The starting design is a 71-residue minibinder whose two helices lie against a bacterial glycine cleavage system H protein, mostly along the target's strands.

Target sequence: MSDKKINYASDRKYAESHEWVKMEGDLAVIGISDYAQDQLGDVVFVELPAVGTTIEAGKAFGVVESVKAASDVFAPISGKVEAINEKLTTAPETVNKDSLGEGWFIKVRPSNSAEMNKLLDAATYQKKIEAGEIH

Starting binder sequence: DRELRRLREEEEEIQRRMLEFIARMFEVLERMLRSGDPADAEEYAEMKRENAEMREELRAVQRQIEAAEAQ

Predicted starting complex, target first:
């Protein structure tokens, strides 16, 4: 059981499946939360979609594999993949080291701006985790 | 329970195979990045498909474990 303090960065939104979305200009940057990387353990492999792929909110766009689990990564919003983090191919542990920064997964041009409004702010996300409502 | 024990043994075996396979994937990836040879890139792509097959195998066993534990 981890005593590590989880960073719930307030500059972005969260899905209940533990993906975050941070807008950088017209692109949505997507990764997994500090909570999720802590729960997964040592990440050994990340598979991301090709640039140009269309993702759909609620559907899997990638995979994260750790020493103890393989987990789908779900799209928090719909859109077209404009960039992927190639560093994760050679250094998947970057997800553990900095899931909120250098460990980003994809950048997406959103196709439905209203979907951002359905995501959780950091305080709500944190509260649901601490109350055991999501894990 | 004998069924649950068998399933957990199968789960552990698949996980072991996947970790060993991922280590070999990194070896091929390093060669691919150094060489730039299309043959190495093709080998890496094939290994990614094989890893995906093992991942689906693991998920199938894990779903069976979840079903058995729900009883």
């Amino acid at each position: 059981m981890s005593d590590k303090k989880i960073n719930y960065a307030s500059d972005r939104k969260y899905a209940e499946s533990h993906e975050w979305v941070k807008m950088e200009g017209d692109l949505a940057v997507i990764g997994i939360s500090d909570y999720a990387q802590d729960q997964l353990g040592d990440v050994v492999f990340v598979e991301l979609p090709a640039v140009g792929t269309t993702i759909e909110a609620g559907k899997a766009f990638g995979v994260v594999e750790s020493v103890k689990a393989a987990s789908d990564v779900f799209a928090p919003i719909s859109g077209k993949v404009e960039a992927i983090n190639e560093k994760l191919t050679t250094a998947p542990e970057t997800v553990n080291k900095d899931s909120l920064g250098e460990g980003w997964f994809i950048k997406v041009r959103p196709s439905n701006s209203a979907e951002m409004n359905k995501l959780l702010d950091a305080a709500t996300y944190q509260k649901k985790i601490e109350a055991g409502e999501i894990h | 329970d004998r069924e649950l024990r068998r399933l957990r043994e199968e789960e552990e075996e698949i996980q072991r195979r996947m970790l060993e396979f991922i280590a070999r994937m990194f070896e091929v990836l390093e060669r691919m990045l150094r060489s730039g040879d299309p043959a190495d890139a093709e080998e890496y792509a094939e290994m990614k498909r094989e890893n995906a097959e093992m991942r689906e195998e693991l998920r199938a066993v894990q779903r069976q474990i979840e079903a058995a534990e729900a009883q």

The binder's first helix makes mostly nonpolar contacts. L19 rests on target V67, I22 on target V44 and F45, M25 on target F45, F26 on target T90 and P92, and L29 on target T89 and T90. The second helix presents a more polar face. K48 lies against target F45, N51 hydrogen-bonds to target E65, and R59 forms a salt bridge with target D72. R55 pairs with target E47 and E65 while leaning on target V63 and A70.

Every structure and outcome here comes from computational prediction of the complex, and none was measured. Each mutant is made from, and compared with, the best design so far, called the current lead. Mutations always refer to the binder.

## Mutant 1: I22->F

If we introduce I22->F, should we expect the binder to improve? No, expect a decline.

Binder I22 sits against the nonpolar side chains of target V44 and F45. Phenylalanine is also hydrophobic, but it is larger and flatter, and the mutant has no reliable predicted placement on the target. The ring may fit poorly among the neighbors it has in this design. The starting design remains the current lead.

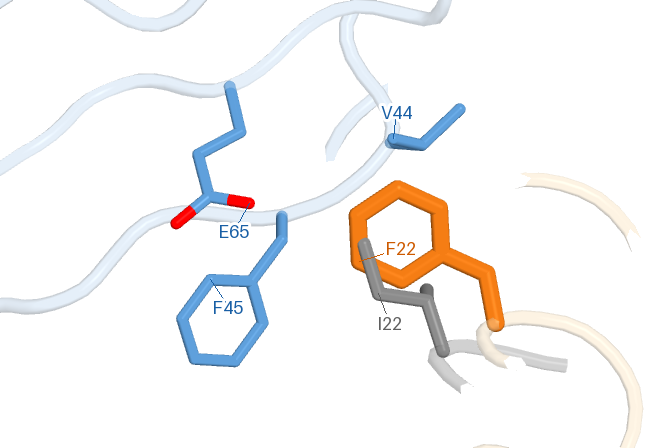
I22->F is shown with the old side chain in gray, the new one in orange, and target V44, F45 and E65 in blue. In every panel, a dashed line is a polar contact in that particular model; the text goes by what most predictions agree on, which may be fewer bonds.

## Mutant 2: F26->Q

Is the F26->Q mutant predicted to bind more tightly or more loosely than the current lead? Neither; it is expected to bind about as well.

The ring of binder F26 covers target T90 and P92, whereas glutamine only grazes target V44. Giving up that packing costs little, which suggests that an aromatic ring is not essential here. With no gain, the mutation is set aside.

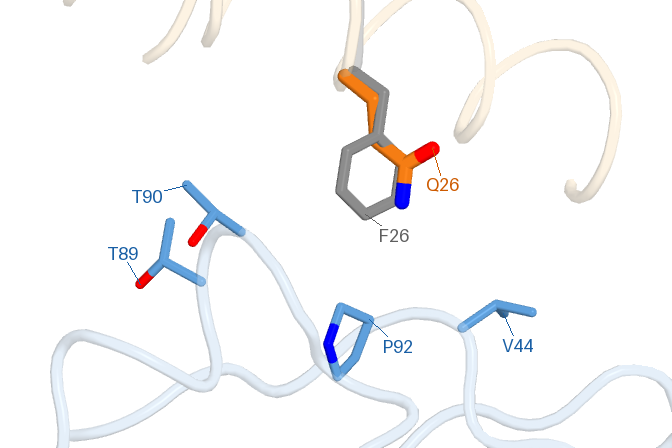
F26->Q is shown with target V44, T89, T90 and P92.

## Mutant 3: N51->H and R59->K

Would N51->H with R59->K help or hurt the interaction? Neither, really, according to the prediction.

Both replacements preserve a job on the second helix. Histidine keeps the hydrogen bond to target E65 and adds contact with target F45, while lysine supplies the positive charge that pairs with target D72. That conserved chemistry probably explains the even result, and the current lead is unchanged.

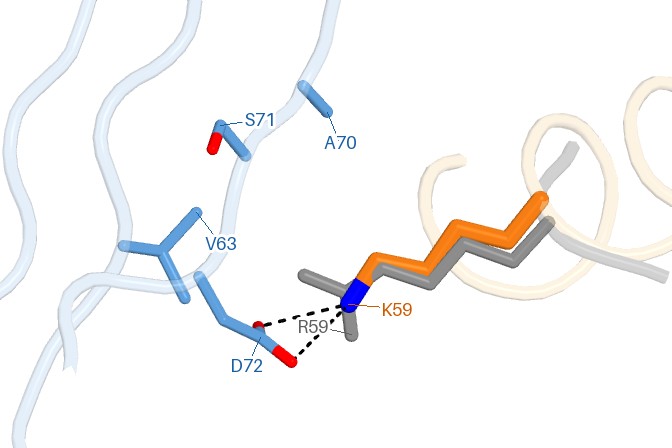
R59->K is shown with target V63, A70, S71 and D72.

## Mutant 4: R8->K, L29->I and D40->L

With R8->K, L29->I and D40->L, is binding tightened or loosened? Loosened, by the look of the prediction.

Of the original residues, only binder L29 has steady partners, target T89 and T90. Isoleucine branches closer to the backbone and might disturb that fit. However, the mutant cannot be placed with confidence, and the three effects cannot be separated. None of the mutations is kept.

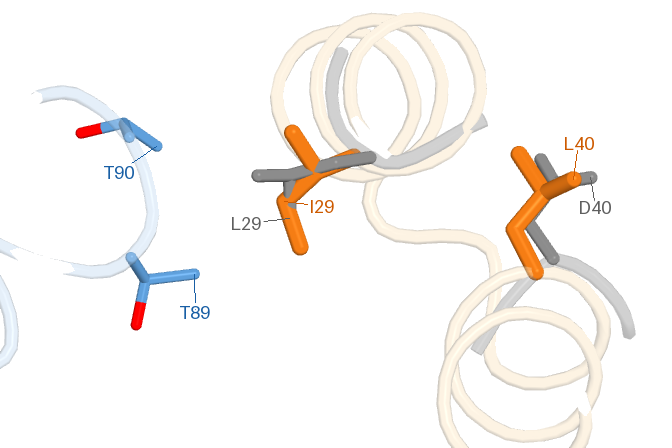
L29->I and D40->L are shown with target T89 and T90.

## Mutant 5: F26->L

Should we expect F26->L to improve the binder? No, a decline is predicted.

Leucine looks like a mild substitute for the ring lying on target T90 and P92, yet no dependable binding arrangement emerges. Since glutamine is tolerated here, loss of the ring alone cannot be the reason, and the contacts leave the result unexplained. The starting design stays in front.

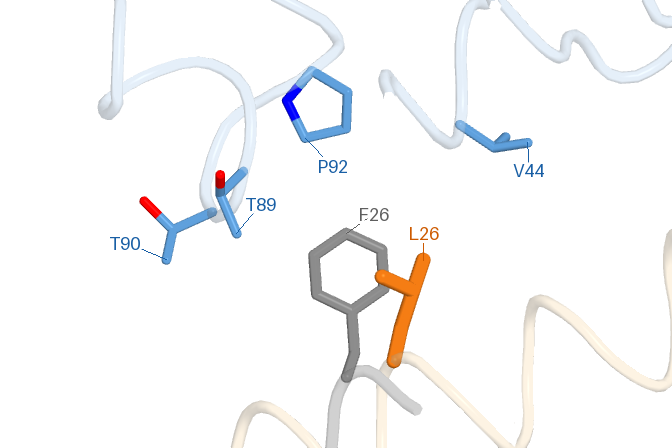
F26->L is shown with target V44, T89, T90 and P92.

## Mutant 6: Q15->F and F26->Q

Can you tell whether Q15->F with F26->Q binds more tightly or more loosely than the current lead? More tightly, the prediction says.

On the first helix, binder Q15 only brushes target K68. Phenylalanine spreads across target V67, K68 and A69, where a loop meets a strand and offers carbon-rich surface for a ring. Binder Q26 again trades target T90 and P92 for a light touch on target V44. Because F26->Q alone is neutral, F15 is the likely source of the gain. This mutant becomes the current lead, carrying both mutations forward.

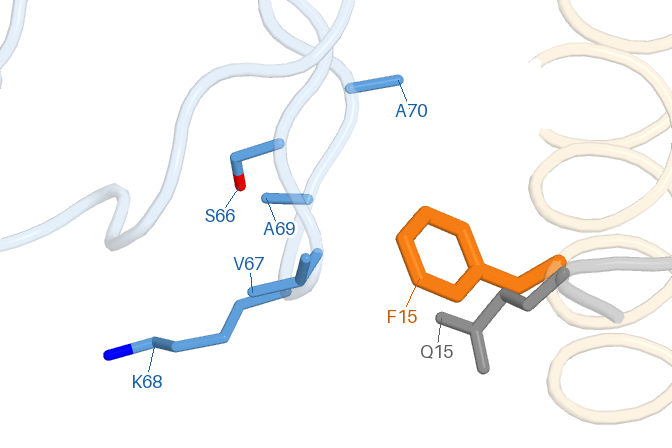
Q15->F is shown with target S66, V67, K68, A69 and A70.

## Mutant 7: F15->Q, I22->N and S35->T

Would F15->Q, I22->N and S35->T help or hurt? They are predicted to hurt badly.

The binder loses its new ring, and a polar amide replaces I22, which in the current lead contacts target V44, F45 and E65. Binder S35 has no steady partner. The mutant finds no convincing position, plausibly because two hydrophobic contact points disappear together, and it is discarded.

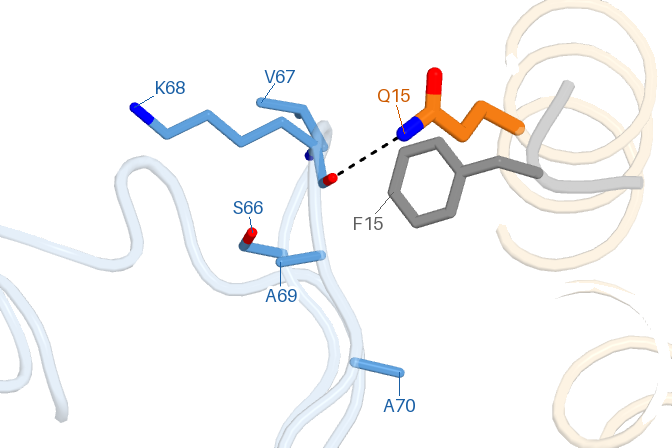
F15->Q is shown with the target stretch from S66 to A70.

## Mutant 8: M25->F, R55->G and R59->Y

With M25->F, R55->G and R59->Y, does binding tighten or loosen? It is predicted to loosen greatly.

Neither glycine nor tyrosine can replace the arginines' salt bridges to target E47, E65 and D72. Glycine also has no side chain to lay on target V63 and tends to destabilize helices, while a rigid ring replaces flexible binder M25 beside target F45. Any of these could contribute, and the mutant's placement is too uncertain to say more. The current lead stands.

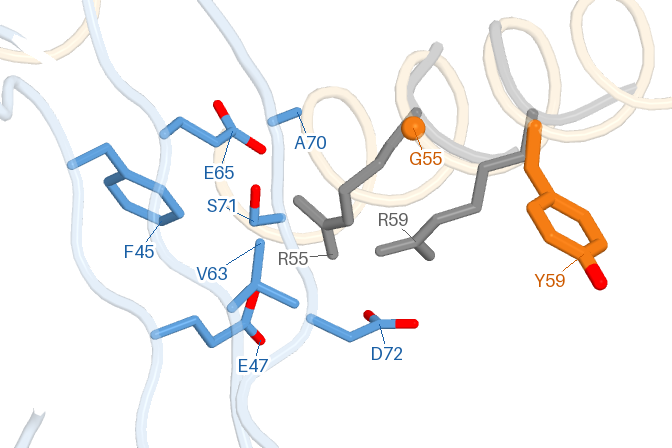
R55->G and R59->Y are shown with the mutant laid onto the earlier design's pose, near target residues including E47, V63, E65 and D72.

## Mutant 9: M18->R

If we introduce M18->R, should we expect an improvement? No, expect this mutant to fall behind.

Binder M18 makes only glancing contact with target E65 and A70. Arginine forms a salt bridge with target E65, but binder I22 loses its contact with that same residue. In this setting, the new charge pair may not repay the lost packing and the cost of drawing charged groups out of water. The current lead keeps M18.

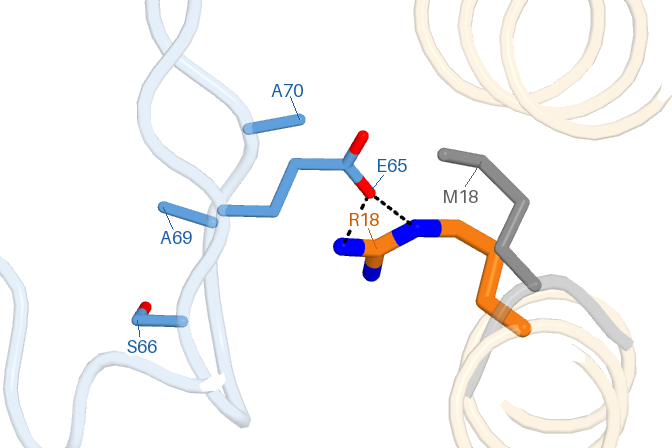
M18->R is shown with target E65, S66, A69 and A70.

## Mutant 10: Y44->R

Would you expect the Y44->R mutant to bind more tightly or more loosely than the current lead? Far more loosely, as computed.

Binder Y44, on the second helix, only skims target F45 and T89, yet with arginine there the complex has no trustworthy arrangement. Such light contacts do not explain so large a drop. The tyrosine might support the binder's own fold, or a charge might be unwelcome beside target F45. The tyrosine stays.

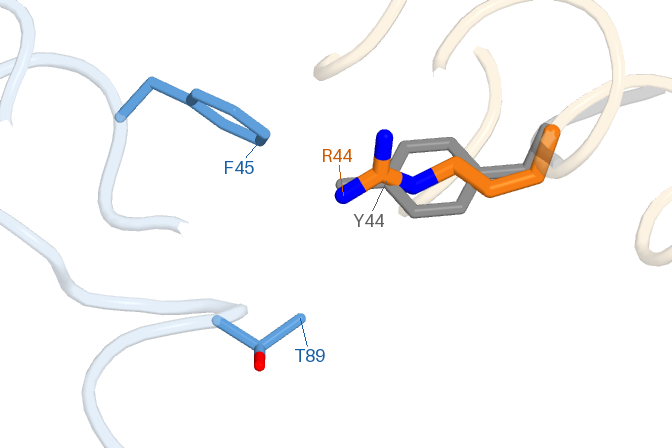
Y44->R is shown with target F45 and T89.

## Mutant 11: F15->L, I22->V and R55->M

Would F15->L, I22->V and R55->M help or hurt the interaction? Hurt, in the prediction.

Binder L15 touches target A69 and A70 but misses the loop residues V67 and K68. The shorter binder V22 keeps target V44 and F45 while losing E65. Binder M55 lies on target V63, A70 and S71, but has no charge to pair with target E47 and E65. The new nonpolar contacts apparently fail to offset the combined losses, and the mutant is dropped.

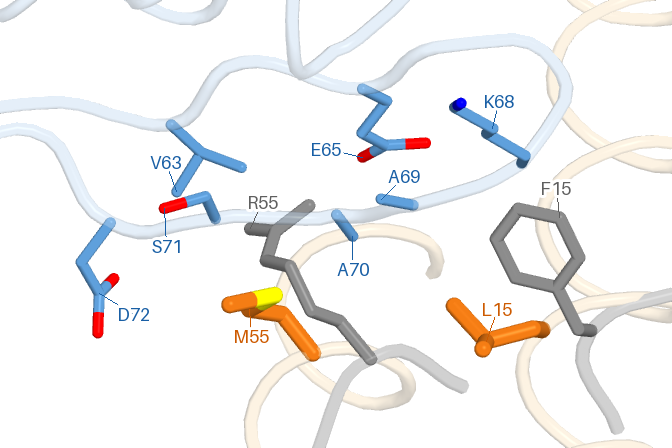
R55->M and F15->L are shown with target residues including V63, E65, K68, A69, A70 and S71.

## Mutant 12: L19->R and K48->R

With L19->R and K48->R, is binding tightened or loosened? Sharply loosened, going by the prediction.

Binder L19 rests on target V67, and binder K48 on target F45. Placing a charge against valine seems more disruptive than exchanging one positive residue for another. Still, neither mutation is tested alone, and there is no reliable complex to inspect. Both are left behind.

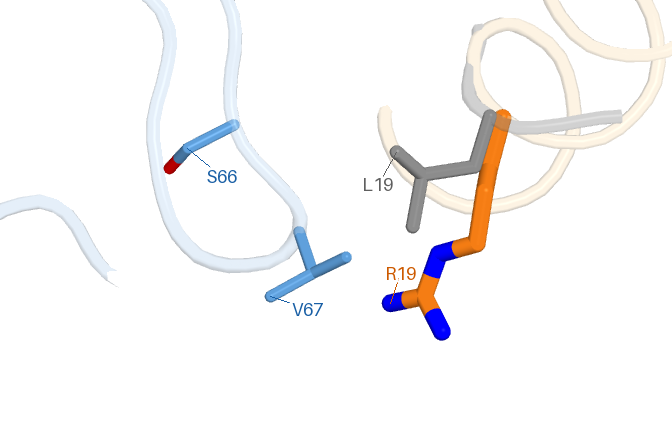
L19->R is shown near target S66 and V67, with the mutant laid onto the earlier design's pose.

## Mutant 13: F15->Q, E43->L and R59->M

Should F15->Q, E43->L and R59->M together improve the binder? No, a decline is expected.

Binder Q15 hydrogen-bonds to the backbone of target K68 in place of the ring's broad packing. Binder M59 touches target A70, but the salt bridge to target D72 is gone, and binder position 43 has no steady contact before or after. Meanwhile, target E65 gains packing from binder R55 and loses it from binder I22. The ring and salt bridge together seem worth more than their replacements, so the current lead holds.

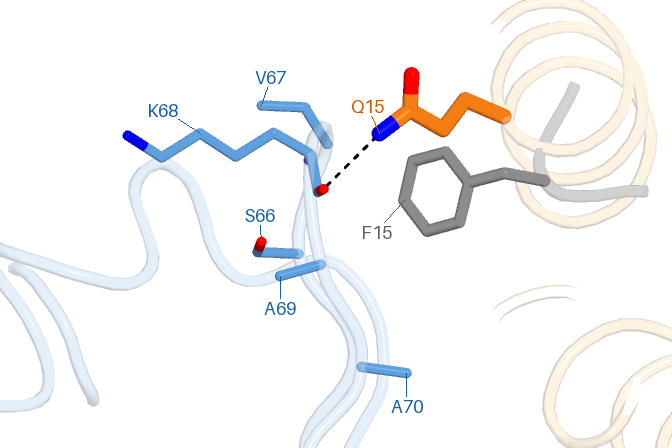
F15->Q is shown beside target S66, V67, K68, A69 and A70.

## Mutant 14: L19->S, N51->R and R59->L

Does the mutant with L19->S, N51->R and R59->L bind more tightly or more loosely than the current lead? Much more loosely, the computation suggests.

Serine offers little surface to cover target V67, arginine is much longer than the asparagine that hydrogen-bonds to target E65, and leucine cannot form a salt bridge with target D72. No credible placement emerges, perhaps because both helices are disturbed at once. None of the three carries forward.

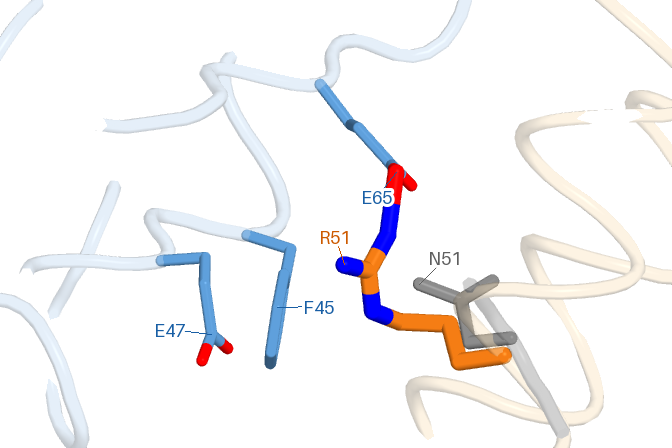
N51->R is shown with target F45, E47 and E65.

## Mutant 15: M18->R, I22->F and A68->V

Would M18->R, I22->F and A68->V help or hurt? They are predicted to help a great deal.

Binder R18 pairs with target E65 and now also hydrogen-bonds to the backbone of target S66 and V67, making fuller use of arginine's several donor groups. Binder F22 spans target V44, F45 and V67, while binder V68 has no steady contact. Along the second helix, R55 gains packing on target E65, L58 meets target A69, and Q62 hydrogen-bonds to the backbone of target K68. Binder F15 lets go of target A69.

M18->R alone sets this same lead back, and I22->F alone sets back the starting design. The combination may let the helices settle differently around the target loop, although no single mutation can take the credit. All three pass into the new current lead.

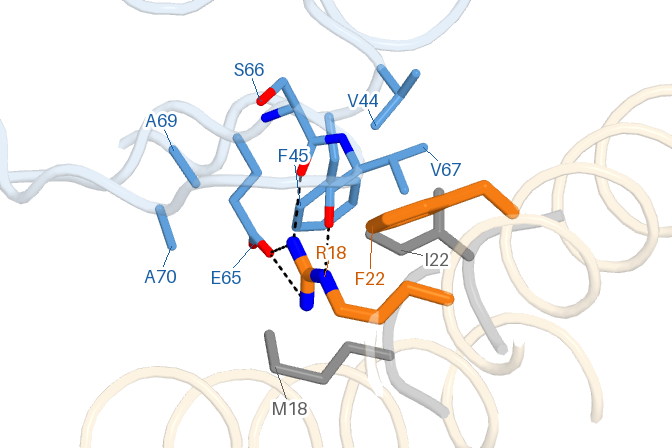
I22->F and M18->R are shown with target residues including V44, F45, E65, S66 and V67.

## Mutant 16: F21->H

With F21->H, is binding tightened or loosened? Tightened, judging by the prediction.

Neither residue at this first-helix position makes steady contact with the target. Nearby binder R18, however, gains packing against target V67. The benefit may therefore be indirect, with the smaller, more polar ring altering how a neighbor one helical turn away sits. This mutant becomes the current lead.

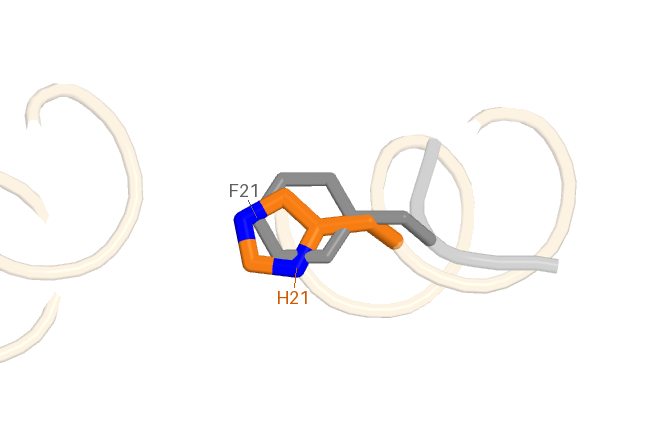
F21->H is shown with no target residue close enough to be drawn.

## Mutant 17: D1->S, D40->L and E43->L

If we introduce D1->S, D40->L and E43->L, should we expect the binder to improve? No, expect no meaningful change.

These mutations remove acidic side chains from the binder's N-terminus and second helix. None of the positions engages the target steadily before or after, which probably explains the even result. They are not adopted.

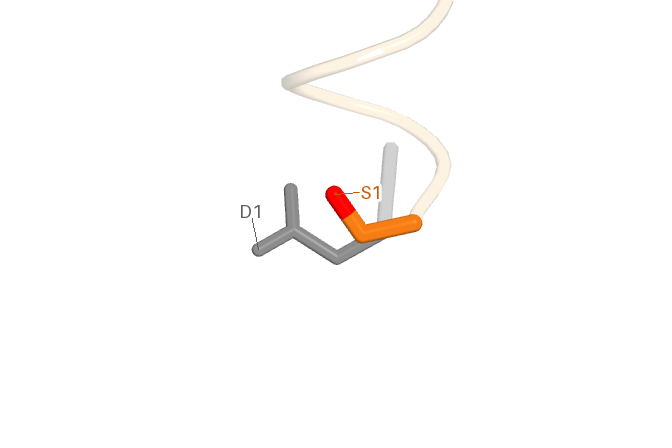
D1->S is shown with no target residue near enough to appear.

## What the target favors

The best design overall is mutant 16, which carries Q15->F, M18->R, F21->H, I22->F, F26->Q and A68->V. It ranks far above the start in the predictions, and its interface is modelled with confidence.

Final binder sequence: DRELRRLREEEEEIFRRRLEHFARMQEVLERMLRSGDPADAEEYAEMKRENAEMREELRAVQRQIEAVEAQ

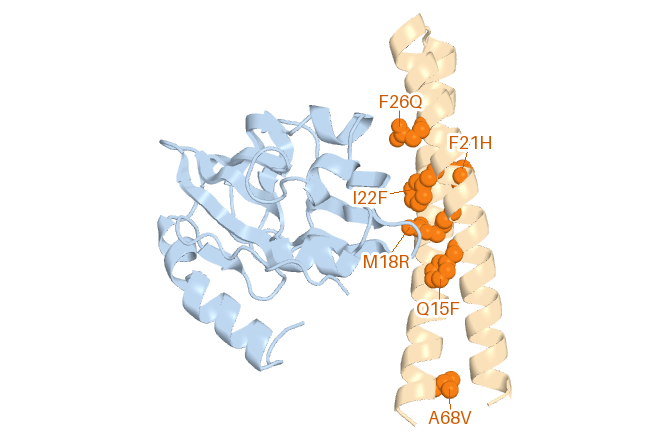
The final complex is shown with the target in pale blue, the binder in pale orange, and side chains that differ from the start as orange spheres.

On the binder's first helix, the predictions favor hydrophobic coverage: an aromatic F15 against target V67 and K68, L19 on target V67, F22 across target V44, F45 and V67, M25 on target F45, and L29 on target T89 and T90. Binder R18 adds a salt bridge to target E65 and hydrogen bonds to the adjoining backbone. R18 and F22 are favored only in the combination that also brought binder V68, so they are best carried as a set. Away from direct contact, histidine is preferred to phenylalanine at binder position 21.

On the second helix, the favored design meets the target's acids with positive charge and hydrogen bonds. R55 pairs with target E47 and E65, R59 with target D72, and N51 bonds to target E65, while K48 lies on target F45 and Q62 reaches the backbone of target K68. Histidine at 51 with lysine at 59 is tolerated in the starting design.

The predictions argue against arginine at binder position 44 and leucine at 26, although glutamine is acceptable at 26. They also disfavor combinations that put polar residues at binder positions 19 or 22, remove the ring at 15, or strip the positive charge from 55 or 59.